The target is a carboxymuconolactone decarboxylase family protein from Burkholderiales. The site is a patch of helices and adjoining loops, and the binder is an antibody Fv.

Target: MLTTERKPSSAVLAAANAQAMAHYRDMRVALMPAPGVDTATCEIVLAMQLALRGHEVPFKVHAMRAMAQGVSPSQLEGLLMAGLGVTFVAFEAARALEWLREAQAEAHQSASLPNSNDPGPGPQ

Starting design: VH: QVQLQQSGPRLVRPSQTLSLTCAISGDSVSDAYVSWSWIRQSPSRGLEWLGRTLSDEYVKNKYAVSVESRITVNPDTSRNQFTLQLNSVTPEDTALYYCARTNVVVPPGGAFGYWGQGTLVTVSS VL: QSALTQPASVSGSPGQSITISCTGTSSEVGGGSLIHWYQQHPDKAPKVLLYENSKRASGVSSRFSGSKSGNTASLTISGLQAEDQADYHCQSRGIGSPPVFGGGTKLTVL

Computed backbone of the complex, before any changes:
């Protein structure tokens, strides 16, 4: 649906050649997970590579996929911080942490309900 | 508020397929921020996670090794529900079955924050 | 496949503190694994008490606290009350591992 949403890159590319993008999707499915490596670990590696490359939207997508596999937001924060001084300089780590916080805020706003087994907002 | 309402038979014969449904209100089965699981509970085994599905087409369903050859979890977007199919049941599959939701992004991230009411399924002749 | 080890039962008197342990391997409990705790009253579904080792779910009394040291996670209930009588389950989740539950602990308030 194209109302007020920004189109993802895959949708823009599919408009140019839908058949090619169908094959691209099949390739992506076939590559995941790598042999002998669980899907969560694969998604973490991709998210960290995307964070380093500065790719906000793909980072958020793969971070969410890792979290769908049981990786917590605090674990992803720890992994970003583990890269500081090795692969990330300060601004790269900081921006990826902000991207992760933004994804959490968006999810919290759209998914949170205040009652039964209520996860609630984080501590203030 | 998110509510999970279960339905399905309470008695299933050995070798048949156990089918349960979890209807969702207050959320969508296609919610990108959550995953949908089946968990069962018995006196001898306690709580046992069976499998889960989620809406991202690039994320395959995941199942517990103990049942992976017999289990399917299917979302149904048109009815806003998801189902459990467990083939070739034996009396050891007798348990109280729950559907549950995990928010994968916000607290209590990774924990099962919403549960259905439970369905006691007996497998016997 | 492995279940986390919890004591089968624990008892205490009103006002006392009790601790329920949850033990596994370093990959199940130690290291970077995160432990969640659930309370389950009779004929009810489990309810999240604690998540990520020590964080309380919304609406959960500060009488419930959690910690993790080595390969053992602990749930402590202070100021024990009659309504705390329930089953308690721990659950671990390592990166790339499916959820694993403990065998459960029945808490009796004397």
């Amino acid at each position: 649906m194209l109302t007020t949403e920004r189109k993802p890159s895959s949708a823009v590319l599919a408009a140019a050649n839908a058949q090619a993008m169908a094959h691209y999707r099949d390739m992506r499915v076939a590559l995941m997970p790598a042999p002998g490596v669980d899907t969560a670990t694969c998604e973490i590696v991709l998210a960290m590579q995307l964070a380093l490359r500065g790719h906000e939207v793909p980072f958020k997508v793969h971070a969410m996929r890792a979290m769908a596999q049981g990786v917590s937001p605090s674990q992803l924060e720890g992994l970003l911080m583990a890269g500081l001084g090795v692969t990330f300089v300060a601004f790269e780590a900081a921006r990826a942490l902000e991207w992760l916080r933004e994804a959490q805020a968006e999810a919290h706003q759209s998914a949170s309900l205040p009652n039964s087994n209520d996860p609630g907002p984080g501590p203030q | 508020q998110v509510q999970l309402q279960q339905s399905g038979p309470r008695l299933v014969r050995p070798s048949q397929t156990l089918s349960l449904t979890c209807a969702i209100s207050g959320d969508s089965v296609s919610d990108a921020y959550v995953s949908w699981s089946w968990i069962r509970q018995s006196p001898s085994r306690g709580l046992e996670w069976l499998g889960r599905t989620l809406s991202d087409e690039y994320v395959k369903n995941k199942y517990a090794v103990s049942v992976e050859s017999r289990i399917t979890v299917n979302p149904d977007t048109s009815r806003n529900q998801f189902t459990l199919q467990l083939n070739s049941v034996t009396p050891e599959d007798t348990a109280l079955y729950y559907c549950a939701r995990t928010n994968v992004v916000v607290p209590p991230g990774g924990a099962f924050g919403y549960w259905g009411q439970g369905t006691l399924v007996t497998v016997s002749s | 496949q492995s279940a986390l080890t919890q004591p089968a039962s624990v008892s205490g008197s009103p006002g006392q503190s009790i601790t329920i342990s949850c033990t596994g391997t370093s990959s199940e409990v130690g290291g970077g694994s995160l432990i969640h705790w659930y309370q389950q009253h009779p004929d009810k579904a489990p309810k999240v008490l604690l998540y990520e080792n020590s964080k309380r779910a919304s609406g959960v009394s500060s009488r419930f606290s959690g910690s993790k040291s080595g390969n053992t996670a602990s749930l402590t209930i202070s100021g024990l009350q009659a309504e705390d009588q329930a089953d308690y389950h721990c659950q671990s989740r390592g990166i790339g591992s499916p959820p694993v539950f403990g065998g459960g602990t029945k808490l009796t308030v004397l």

Every effect on binding here, like every structure, comes from computation rather than experiment. Numbering is sequential along each chain; binder residues are marked VH or VL, and unmarked ones are the target's. Each round is compared with the baseline, the best design so far, and only improvements carry forward.

## Round 1

Q: Evaluate Y to K at VH position 33 with E to Q at VL position 52. The tyrosine lies against M64, E106 and A107, hydrogen-bonding to E106; the glutamate grazes S72 and S74. Better, worse or equivalent?

A: Predicted worse, with no reliable pose. Losing the aromatic packing is a plausible cause, but the swaps cannot be separated.

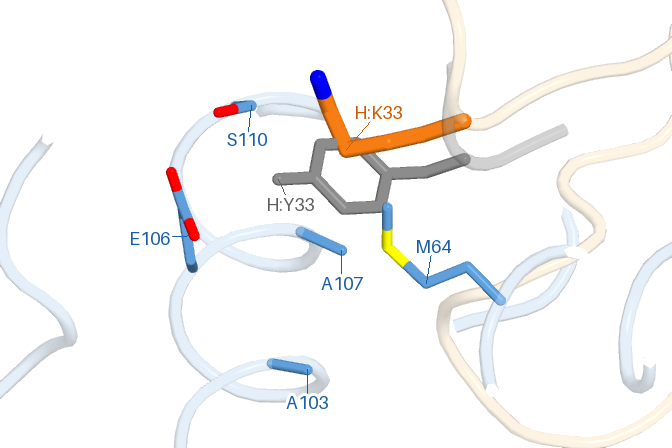
Y (gray) to K (orange) at VH position 33, with target M64, E106 and A107 in blue. These views use one predicted model apiece and draw its polar contacts as dashes; the text counts only contacts that most of the models share.

## Round 2

Q: Suppose we can afford only improvements. Does P to T at VH position 108 with G to D at VH position 113 qualify? Neither original residue steadily touches the target.

A: It doesn't; predicted binding drops and the pose is uncertain. Contacts don't explain this, though proline and glycine often govern loop shape.

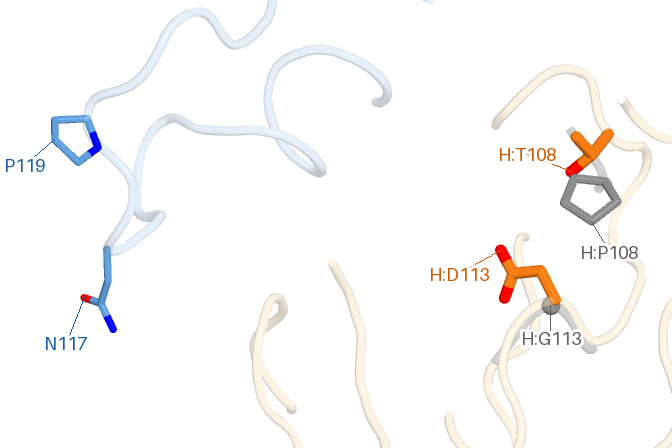
P to T at VH position 108 and G to D at VH position 113, with N117 and P119.

## Round 3

Q: Does S to I at VL position 58, which has no lasting target contact, strengthen or weaken binding?

A: Neither; predicted binding stays about the same. The pose shifts, but isoleucine also finds no steady partner.

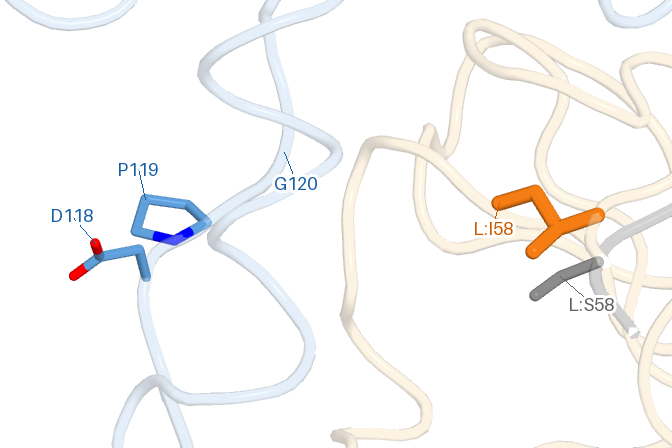
S to I at VL position 58, with D118, P119 and G120.

## Round 4

Q: VH Y33 hydrogen-bonds to E106, and VH R52 to Q69. What's the verdict on Y to F at VH position 33 with R to Y at VH position 52?

A: Indifferent: no real predicted change. In a shifted pose, phenylalanine covers M64, E106, A107 and S110, while the new tyrosine keeps the Q69 bond. The E106 hydrogen bond looks dispensable.

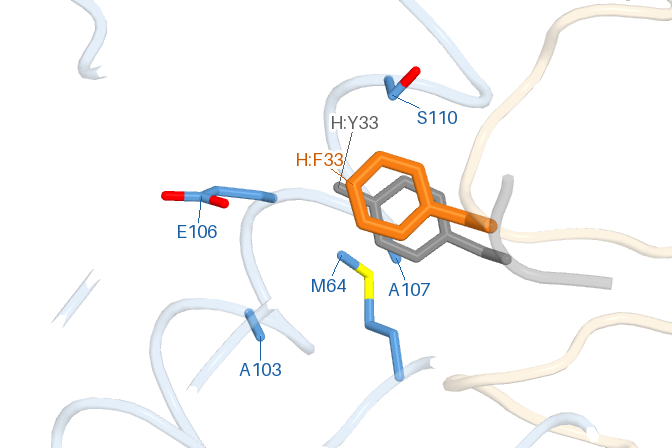
Y to F at VH position 33, with M64, E106 and A107.

## Round 5

Q: Does S to H at VL position 58 with I to N at VL position 95 help or hurt? The serine lacks steady contacts; the isoleucine rests against I44, V71 and Q75.

A: Neither, by prediction. Histidine meets D118, and asparagine's backbone hydrogen-bonds to that of G70. The pose moves and loses contacts with A68, Q69 and Q75, so gains and losses may cancel.

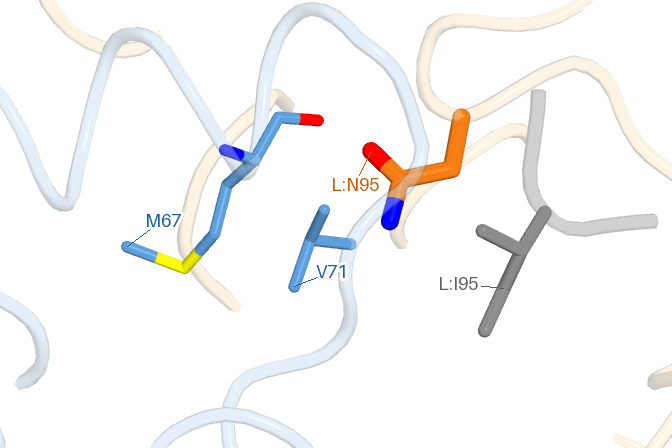
I to N at VL position 95, with M67 and V71, the old binder overlaid on the new pose.

## Round 6

Q: Does P to N at VH position 107 with S to V at VL position 58 outperform the baseline? Neither old residue holds a target contact.

A: No, they are predicted to perform alike. Asparagine only brushes P121, and valine P119 and G120, probably too lightly to matter.

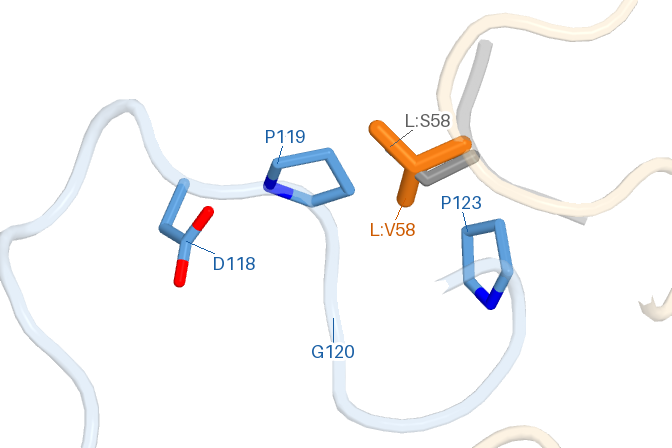
S to V at VL position 58, with D118, P119 and G120.

## Round 7

Q: Evaluate R to Y at VH position 52 with Y to P at VH position 58. The arginine bonds to Q69; the old tyrosine lies along R25, R28 and R65. Better, worse or equivalent?

A: Predicted far worse, without a dependable pose. Round 4 tolerates the first swap, so suspicion falls on proline, which removes the aromatic face and constrains the backbone.

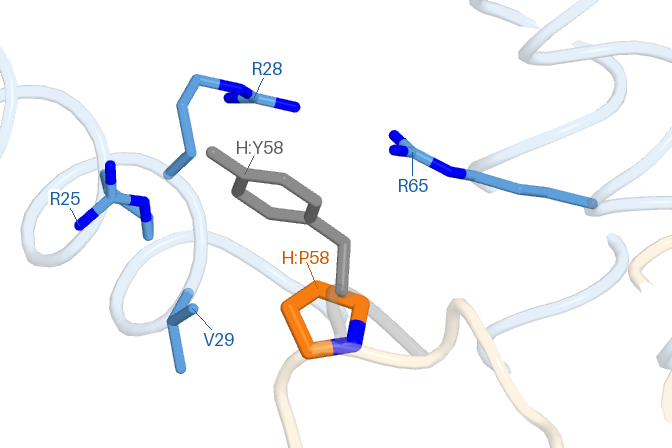
Y to P at VH position 58, overlaid on the earlier pose, with R25, R28 and R65.

## Round 8

Q: VH K60 grazes V29 and M32, and the VL G32 backbone hydrogen-bonds to Q75. Does K to F at VH position 60 with G to E at VL position 32 qualify as an improvement?

A: It doesn't; predicted binding falls sharply, leaving the pose unresolved. Either bulkier side chain might crowd the interface.

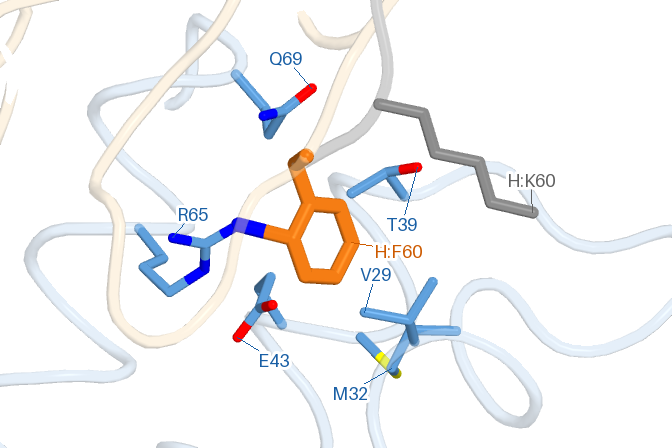
K to F at VH position 60, with V29, M32 and R65.

## Round 9

Q: Does L to R at VH position 54 with P to R at VH position 108 strengthen or weaken binding? The leucine touches A68; the proline has no steady partner.

A: It is predicted to weaken it greatly, and no trustworthy pose emerges. Positive charge near R65 may be unwelcome, or the loop may need its proline, also replaced in round 2.

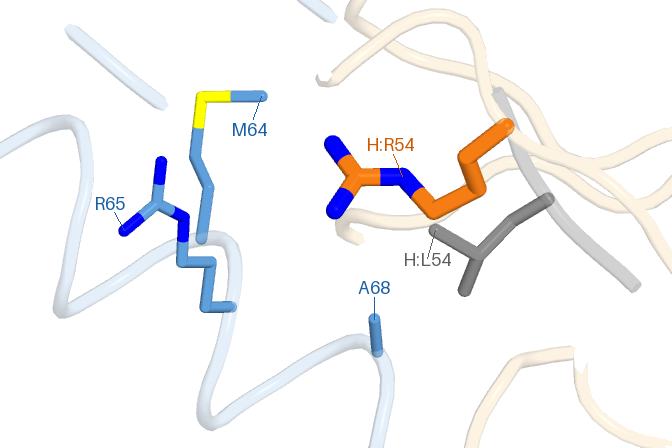
L to R at VH position 54, with M64, R65 and A68.

## Round 10

Q: What's the verdict on Y to L at VH position 58, the ring against R25, R28 and R65?

A: Unfavorable: weaker predicted binding and an uncertain pose. This lone swap suggests that hydrophobicity is not enough; arginines pair well with flat aromatic faces.

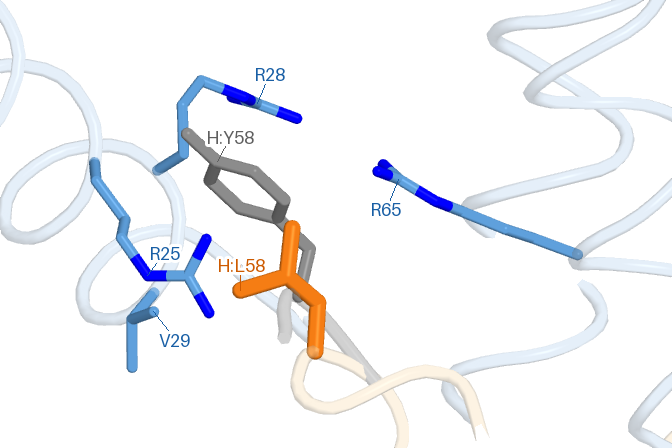
Y to L at VH position 58, with R25, R28 and R65.

## Round 11

Q: Does V to F at VH position 104, which sits against M67 and A68, help or hurt?

A: It helps predicted binding and becomes the baseline. Phenylalanine keeps both contacts and reaches M64, probably filling this nonpolar patch better. As the pose shifts, the VH V105 backbone gains a hydrogen bond to Q104, while VH Y58 leaves R28.

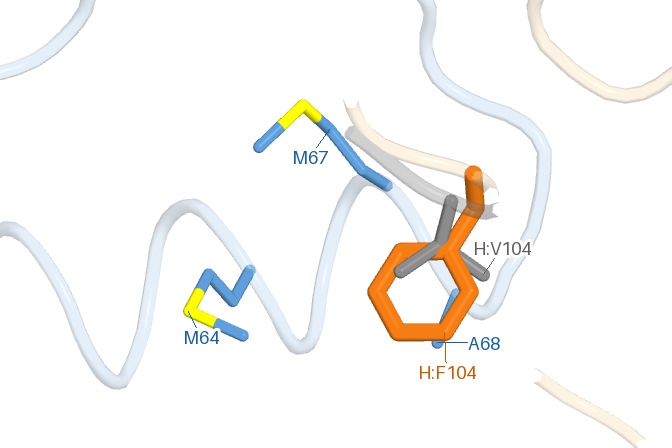
V to F at VH position 104, with M64, M67 and A68.

## Round 12

Q: VH D56 forms a salt bridge with R65, and VL R93 touches G70. Does D to E at VH position 56 with R to H at VL position 93 outperform the baseline?

A: No, it is predicted to underperform. Histidine hydrogen-bonds with G70 and Q75, but glutamate loses the salt bridge and merely skims Q69. That bridge may require aspartate's shorter reach.

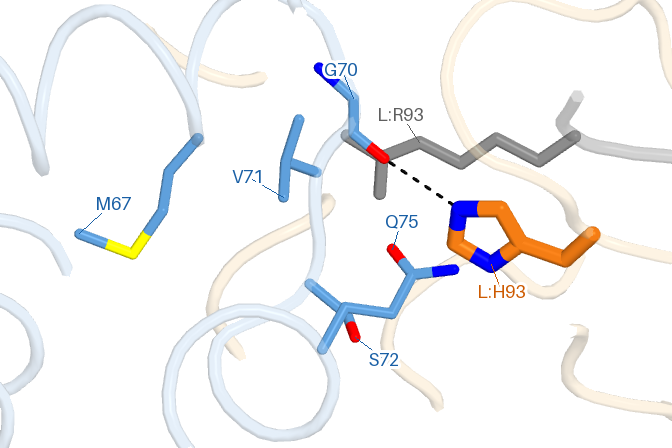
R to H at VL position 93, with G70, V71 and Q75.

## Round 13

Q: Evaluate D to E at VH position 27 with G to E at VL position 32. The aspartate lacks steady contacts; the glycine's backbone bonds to Q75. Better, worse or equivalent?

A: Predicted equivalent. VH E27 grazes S110, and VL E32 keeps the backbone bond. This points toward the VH swap as round 8's problem, although the baseline differs.

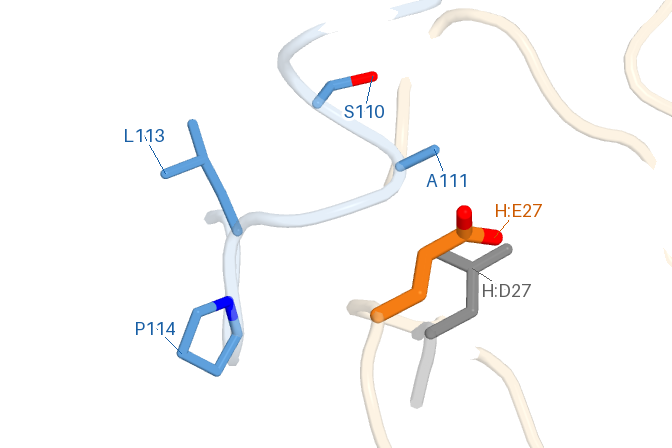
D to E at VH position 27, with S110, A111 and L113.

## Round 14

Q: If only improvements count, does S to F at VH position 28 with Y to F at VH position 33 qualify? The serine has no regular partner; the tyrosine covers M64, E106, A107 and S110.

A: It doesn't; predicted binding is flat. VH F28 finds no steady contact, and VH F33 keeps the packing without the E106 hydrogen bond, again suggesting that the ring matters most.

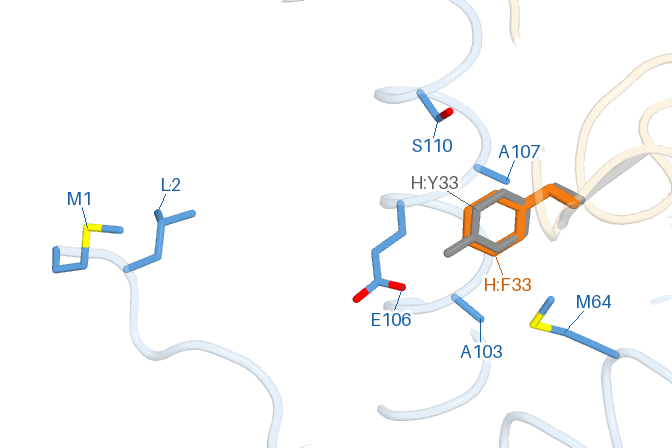
Y to F at VH position 33, with M64, E106, A107 and S110.

## Round 15

Q: Does L to Y at VH position 54 with E to Y at VH position 57 strengthen or weaken binding? In this baseline, the leucine only brushes A68, and the glutamate R25.

A: It is predicted to strengthen it, and both swaps join the baseline. VH Y54 settles against A68 and VH Y57 against R25. The larger rings probably close gaps, though neither earns separate credit.

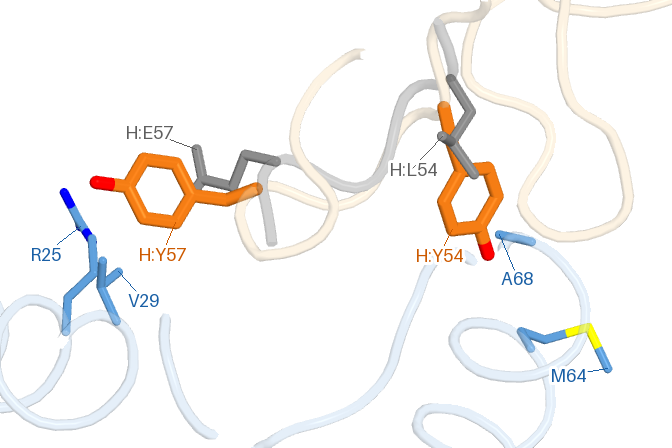
L to Y at VH position 54 and E to Y at VH position 57, with R25 and A68.

## Round 16

Q: What's the verdict on G to P at VH position 109 with R to Q at VL position 93? The glycine has no lasting contact; the arginine leans on G70.

A: Favorable: stronger predicted binding, so both are kept. Proline meets P73 and may stiffen its loop, while glutamine stays against G70 and hydrogen-bonds to its backbone. Either or both could be responsible.

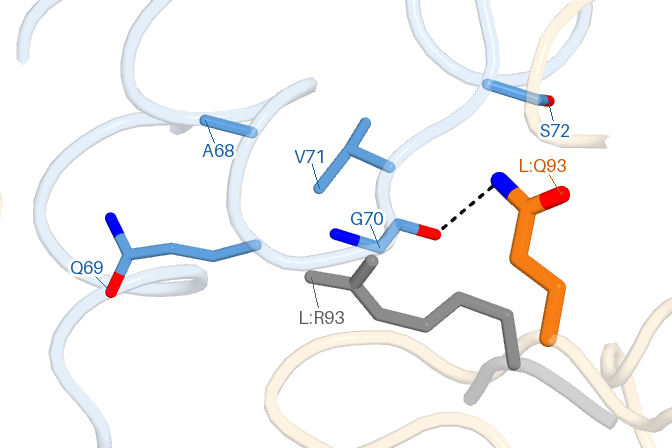
R to Q at VL position 93, with Q69, G70 and V71.

## What the predictions favor

The round 16 design is the best overall, with far better predicted binding than the start.

Final design: VH: QVQLQQSGPRLVRPSQTLSLTCAISGDSVSDAYVSWSWIRQSPSRGLEWLGRTYSDYYVKNKYAVSVESRITVNPDTSRNQFTLQLNSVTPEDTALYYCARTNFVVPPPGAFGYWGQGTLVTVSS VL: QSALTQPASVSGSPGQSITISCTGTSSEVGGGSLIHWYQQHPDKAPKVLLYENSKRASGVSSRFSGSKSGNTASLTISGLQAEDQADYHCQSQGIGSPPVFGGGTKLTVL

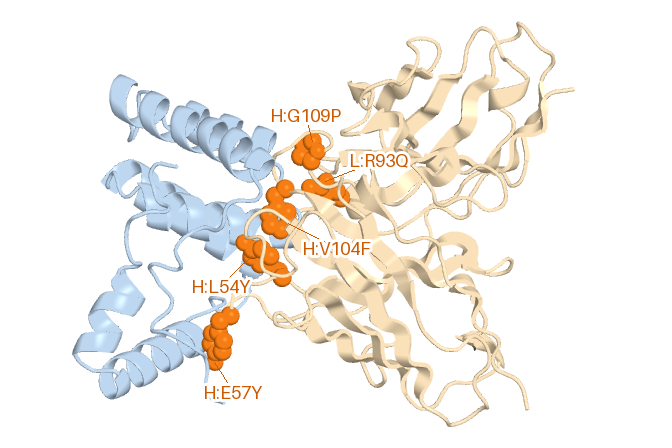
The final complex, target pale blue and binder pale orange, with side chains changed from the start as orange spheres.

The predictions favor aromatic rings against this target's helices. The clearest cases are VH F104 on M64, M67 and A68, and VH Y58 among R25, R28 and R65. VH position 33 accepts tyrosine or phenylalanine. VH Y54 and VH Y57 are favored as a pair, as are VH P109 and VL Q93, and a short acidic side chain at VH position 56 appears to suit R65.

They argue against removing the ring at VH position 58. On the less certain evidence of paired swaps, they also discourage replacing VH P108, lengthening VH D56, and introducing VH K33, VH R54, VH F60 or VH D113.